# Side-chain recognition at the surface of an acetyltransferase domain

Target, an N-acetyltransferase domain-containing protein from unclassified Eubacteriales: MRHEHIIKGDNILLRPLNENDLETLMNWRNKDKIREWFLNNRVITKEEQIVWFERYISNNDDMMFIIEDTTLNLPIGVVALYNIDNTRNIAEFGRLMIGEEIARGKSIGYKASKLICHFAFSTLNMNEVYLSVLANNTPAINIYEKVGFKGTCNYIINDKDLIMMNIVR

Starting design, a 74-residue minibinder: MKIAPFIILIKARDFGTEKVIIKEEDGGYYFEINTKKPEELKAEIEKLAKSDKDINVEIKEKGKEILFLFIKPK

The site lies on the target's β-strands. The binder's first helix rests against target Tyr130, Tyr155 and Met164, while its first strand forms backbone hydrogen bonds with target Asn154 and Ile156. All structures and outcomes here are computed predictions, not laboratory measurements.

Each design is made from, and compared with, the best so far, called the working design. Replacements always refer to the binder.

## F6L

F6L is predicted to be tolerated, ranking level with the starting design, which is retained. On the binder's helix, leucine lies against target Glu92 and Tyr130 just as phenylalanine does, suggesting that this packing needs no aromatic ring.

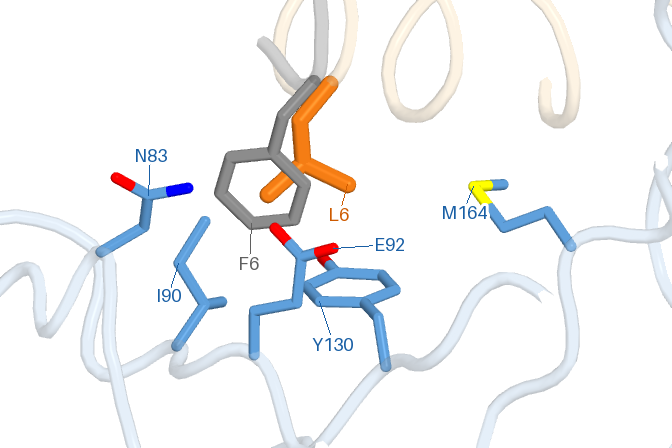
F6L near target Glu92 and Tyr130, with the old side chain gray, the new one orange and target residues blue. The close-ups each come from a single predicted structure, whose polar contacts are dashed; the text counts only contacts that most of the models share.

## L9Y and V20A

With L9Y and V20A, the design ranks worse and is set aside. Beforehand, helical Leu9 packs against target Tyr155 and Met164, and strand residue Val20 pairs with the backbone of target Asn154 and Ile156. Afterward, the binder cannot be placed reliably. Crowding by tyrosine or weaker strand propensity from alanine could be responsible.

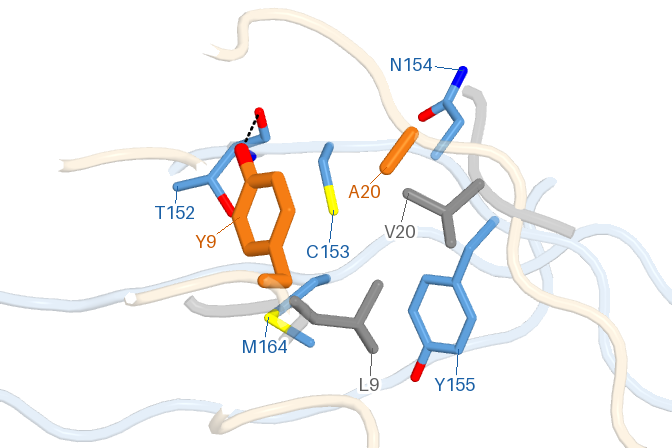
L9Y and V20A with target Asn154, Tyr155 and Met164.

## I21T

I21T makes little predicted difference and is not adopted. Binder Ile21, on the strand, packs against target Ile156, which the smaller, more polar threonine only grazes. That contact appears to contribute little.

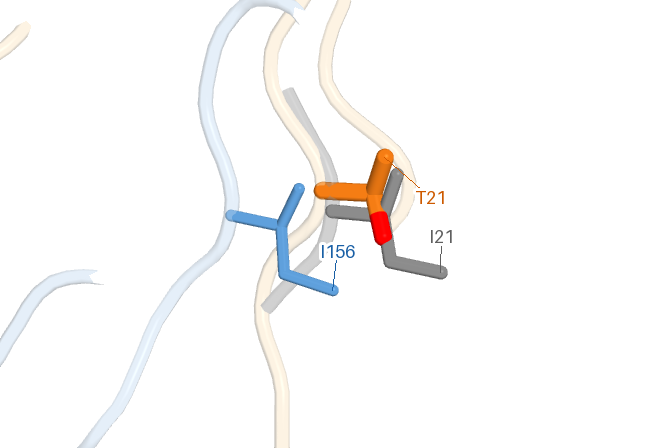
I21T beside target Ile156.

## R13E and E18W

R13E with E18W is disfavored by the calculation and discarded. Helical Arg13 originally forms a salt bridge with target Glu128 and rests on Thr152, while strand residue Glu18 only brushes target Asn154. The new design has no dependable binding geometry. Glutamate at position 13 could repel target Glu128, although the bulky tryptophan may also contribute.

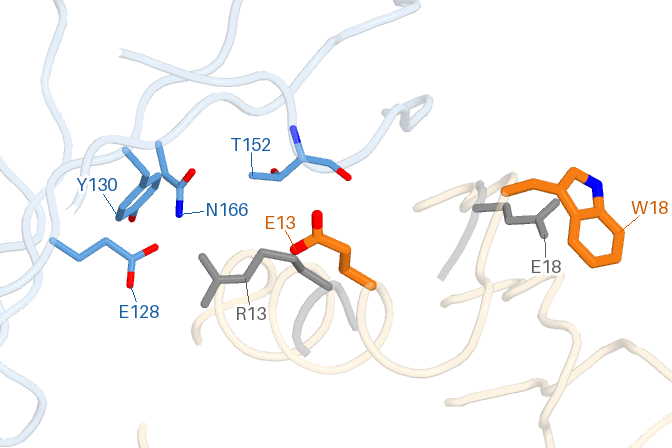
R13E and E18W with target Glu128, Tyr130 and Thr152.

## F6W and I22T

Combining F6W and I22T leaves the ranking about the same, and neither is kept. Tryptophan trades phenylalanine's contacts with target Glu92 and Tyr130 for packing on Asn83 and Asp85, with a hydrogen bond to Asn83. On the strand, Thr22 loses isoleucine's contact with target Tyr155, keeps those with Ile156 and Ile157, and adds a backbone bond to Asn158. Binder Leu9 leaves target Met164. Gains and losses may cancel.

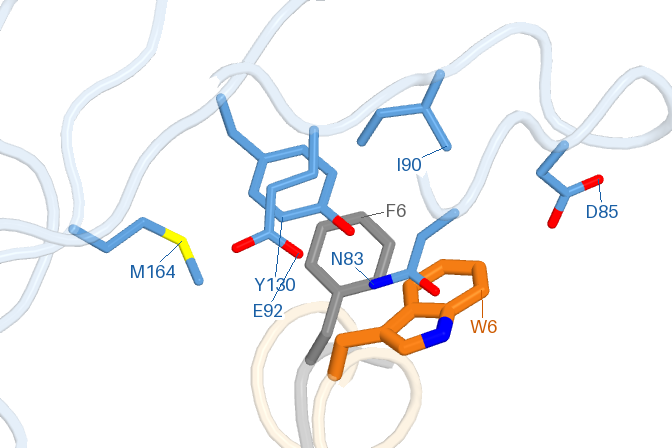
F6W with target Asn83, Asp85, Glu92 and Tyr130.

## T17L and V20Y

The design carrying T17L and V20Y is expected to be a much weaker binder and is dropped. Before the change, loop residue Thr17 skims target Cys153 and Val20 pairs with the target strand. Afterward, no reliable pose emerges. A large ring may obstruct strand pairing, but its effect cannot be separated from that of Leu17.

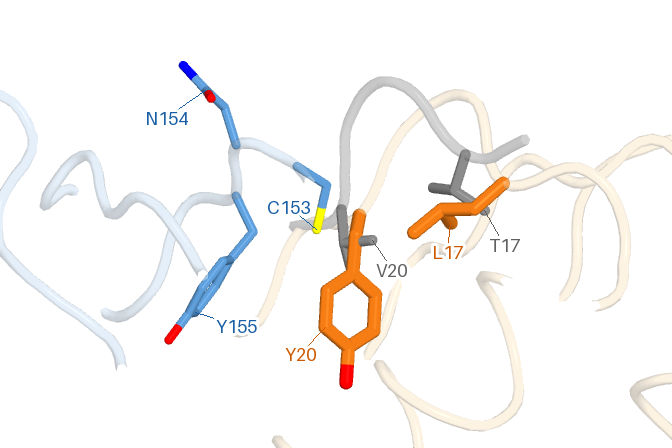
T17L and V20Y with target Cys153, Asn154 and Tyr155.

## K2R

The predicted effect of K2R is negligible, so lysine stays. In the binder's N-terminal loop, Lys2 has no consistent partner, and arginine achieves only a glancing contact with target Asn83.

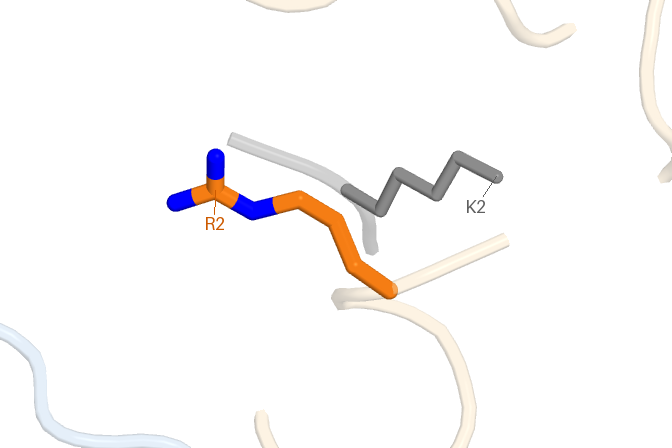
K2R, with the old binder superimposed on the new pose and no target residue near enough to draw.

## I3L and F6Y

Together, I3L and F6Y rank better, giving a new working design in a shifted pose. Ile3 makes no lasting contact, whereas Leu3 packs against target Asp85, Ile90 and Tyr130. Tyr6 keeps phenylalanine's contact with target Tyr130, leaves Glu92, and packs on Ile90, Glu128 and Met164. It also hydrogen-bonds to target Glu128 and Asn166.

Tyrosine plausibly suits this patch because its ring covers nonpolar surface while its hydroxyl can reach polar neighbors, though neither replacement is tested alone. Elsewhere, binder Lys2 gains a salt bridge to target Asp61 and packs on Asn83, Leu9 exchanges target Met164 for Cys153, and Arg13 loses its bridge to target Glu128.

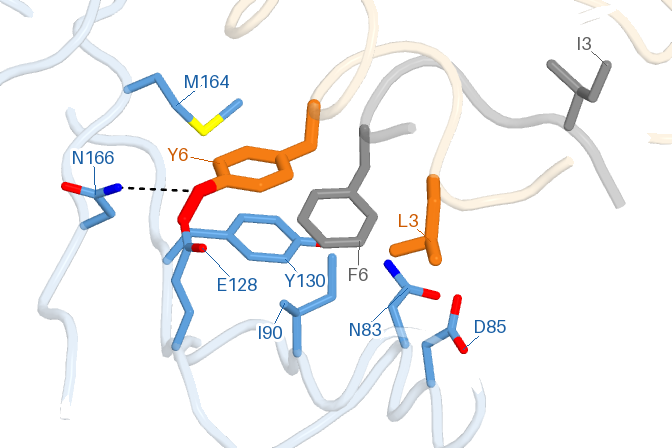
I3L and F6Y with target Asp85, Ile90, Glu128, Tyr130 and Asn166.

## K2R in the shifted pose

K2R is again predicted to be neutral and is not retained. Arginine reproduces lysine's salt bridge to target Asp61 and its packing on Asn83, while binder Leu9 regains target Met164. Either positive side chain seems adequate.

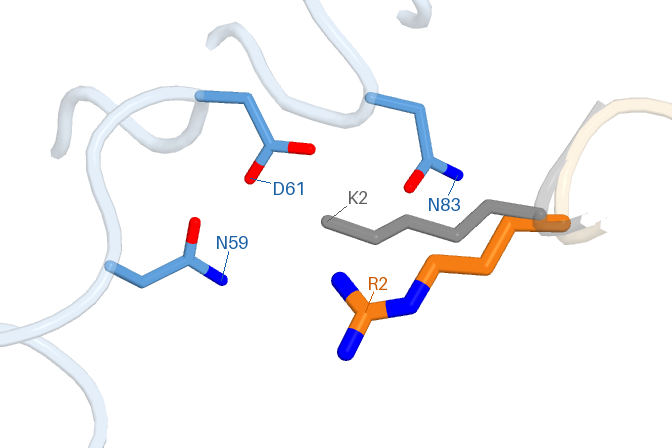
K2R near target Asp61 and Asn83.

## R13G

R13G is favored by the calculation and joins the working design. Arg13, already without its salt bridge, rests on target Thr152, whereas glycine scarcely reaches Thr152 and Cys153. Binder Leu9 gains packing on target Met164 and binder Lys19 on target Ile156, while Tyr6 loses its packing on target Glu128. Removing a long side chain may let the binder settle, although the contacts do not establish this.

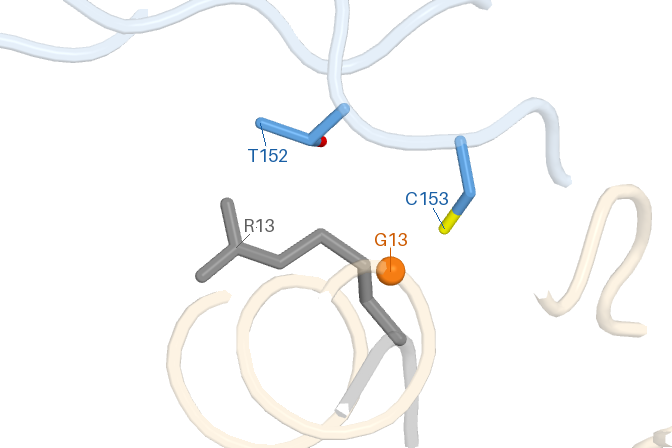
R13G beside target Thr152 and Cys153.

## I7Y and I22A

I7Y with I22A is predicted to be damaging and is not carried forward. On the helix, Tyr7 loses isoleucine's faint contact with target Arg88. Ala22 keeps the backbone bond to target Ile156 and packing on Ile157 but loses Tyr155, and binder Leu9 leaves target Cys153. The earlier Thr22 design also loses Tyr155, without penalty, so that loss is an incomplete explanation. Alanine's poorer strand propensity may matter, as may Tyr7.

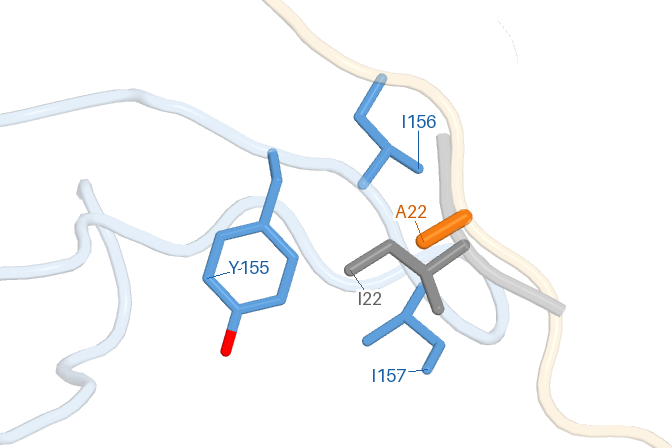
I22A with target Tyr155, Ile156 and Ile157.

## A4M and I10K

The predicted effect of A4M and I10K is positive, and both enter the working design. Helix position 4 has no steady target contact with either side chain. At position 10, isoleucine's packing on target Thr152 gives way to a lysine salt bridge with Glu128, and binder Leu3 gains packing on target Ile90. Restoring a positive partner for Glu128 is the likelier cause, though an indirect role for Met4 remains possible.

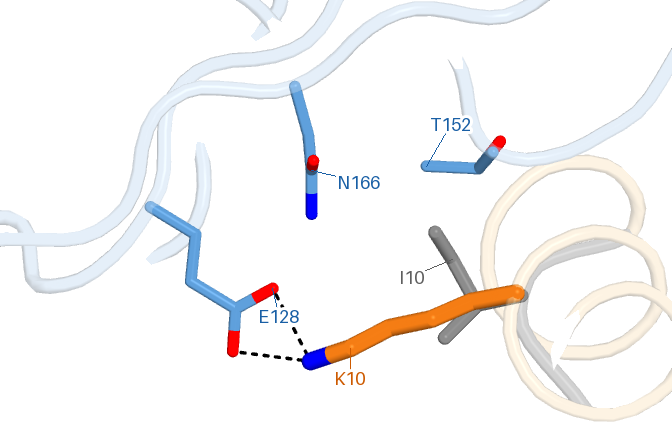
I10K with target Glu128, Thr152 and Asn166.

## V20I and E24D

V20I with E24D ranks worse, leaving the working design unchanged. Ile20 adds packing on target Tyr155 and keeps valine's backbone bond to Ile156, but loses the bond to Asn154. Farther along the strand, the shorter Asp24 gives up glutamate's marginal contact with target Ile157. The extra bulk at position 20 may disturb strand pairing.

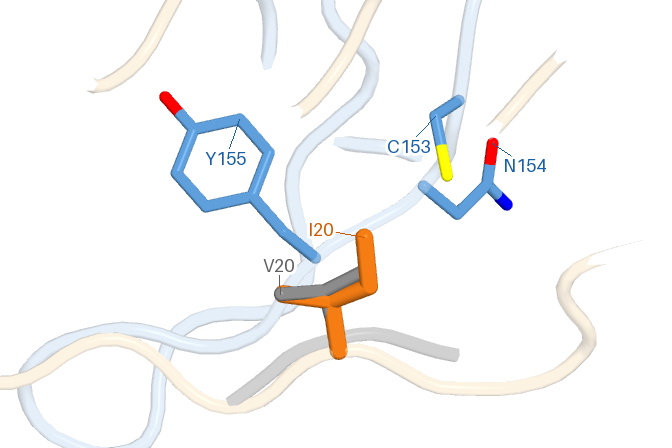
V20I with target Cys153, Asn154 and Tyr155.

## K2R and V20I

Pairing K2R with V20I yields a design expected to be a far weaker binder, and it is dropped. Arg2 preserves lysine's contacts with target Asp61 and Asn83, while Ile20 again gains target Tyr155 and loses the backbone bond to Asn154. Binder Tyr6 shifts its packing from target Asn166 to Glu128. Because K2R alone is neutral in earlier designs, V20I is the likelier cause.

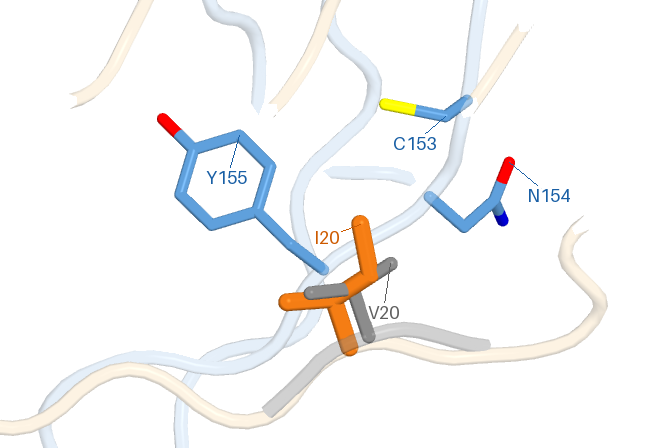
V20I alongside target Cys153, Asn154 and Tyr155.

## K2L and P5Y

The calculation strongly disfavors K2L with P5Y, and neither is kept. Uncharged Leu2 still touches target Asn83 but cannot form lysine's salt bridge to Asp61. On the helix, Tyr5 packs on target Tyr155 and Met164, where proline only brushes Met164. Binder Tyr6 and Val20 gain packing on target Glu128 and Tyr155, respectively, but Leu3 loses target Tyr130 and Leu9 loses Met164. Both the missing charge and displacement by the new ring are plausible causes.

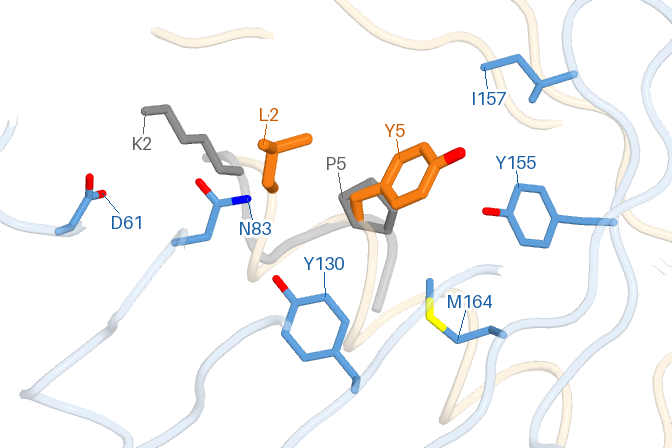
K2L and P5Y with target Asp61, Asn83, Tyr155 and Met164.

## L3I and K19A

L3I and K19A are predicted to be tolerated but bring no clear gain, so the working design stands. Ile3 retains leucine's contacts with target Asp85, Arg88 and Ile90, losing Tyr130. On the strand, Ala19 gives up lysine's packing on target Ile156 and merely grazes Asn154. Neither lost contact seems essential.

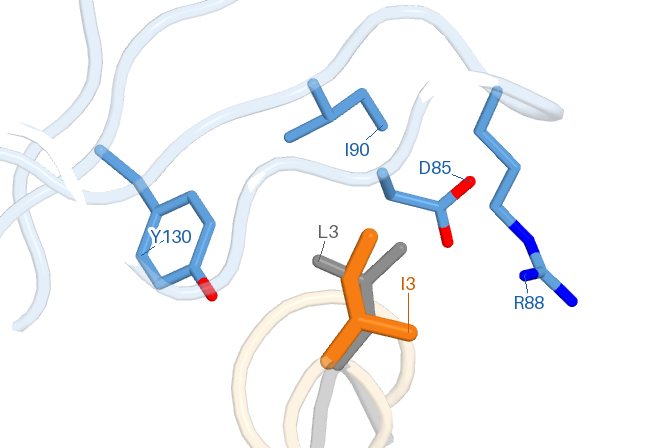
L3I with target Asp85, Arg88, Ile90 and Tyr130.

## The final design

The best design overall carries I3L, A4M, F6Y, I10K and R13G. It ranks far better than the start, and its interface is predicted with confidence.

Final sequence: MKLMPYIILKKAGDFGTEKVIIKEEDGGYYFEINTKKPEELKAEIEKLAKSDKDINVEIKEKGKEILFLFIKPK

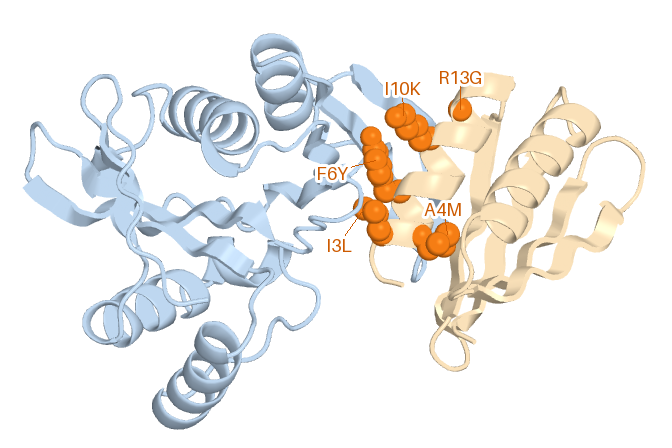
The final complex, with the target pale blue, the binder pale orange and side chains that differ from the start as orange spheres.

## What the target wants from a binder

The predictions favor a helix that combines nonpolar packing with complementary polar groups. Binder Tyr6 covers target Ile90, Tyr130 and Met164 while hydrogen-bonding to Glu128 and Asn166. Beside it, leucine or isoleucine at position 3 lies against target Ile90, and Leu9 meets target Cys153, Tyr155 and Met164. Position 13 does better with glycine than arginine in this pose.

Charge pairs complete the modelled site. Lysine or arginine at binder position 2 meets target Asp61, and Lys10 meets target Glu128. Binder Asp52, never varied here, pairs with target Arg88, against which binder Ile7 also packs.

Along the strand, the predictions favor preserving the backbone bonds from binder Val20 and Ile22 to the target's Asn154–Ile156 edge. Every design that replaces Val20 ranks worse, even when it adds side-chain packing. Other changes to avoid, though each is seen only alongside a second replacement, are loss of the positive charge at position 2, tyrosine at 5, 7 or 9, glutamate at 13 and alanine at 22.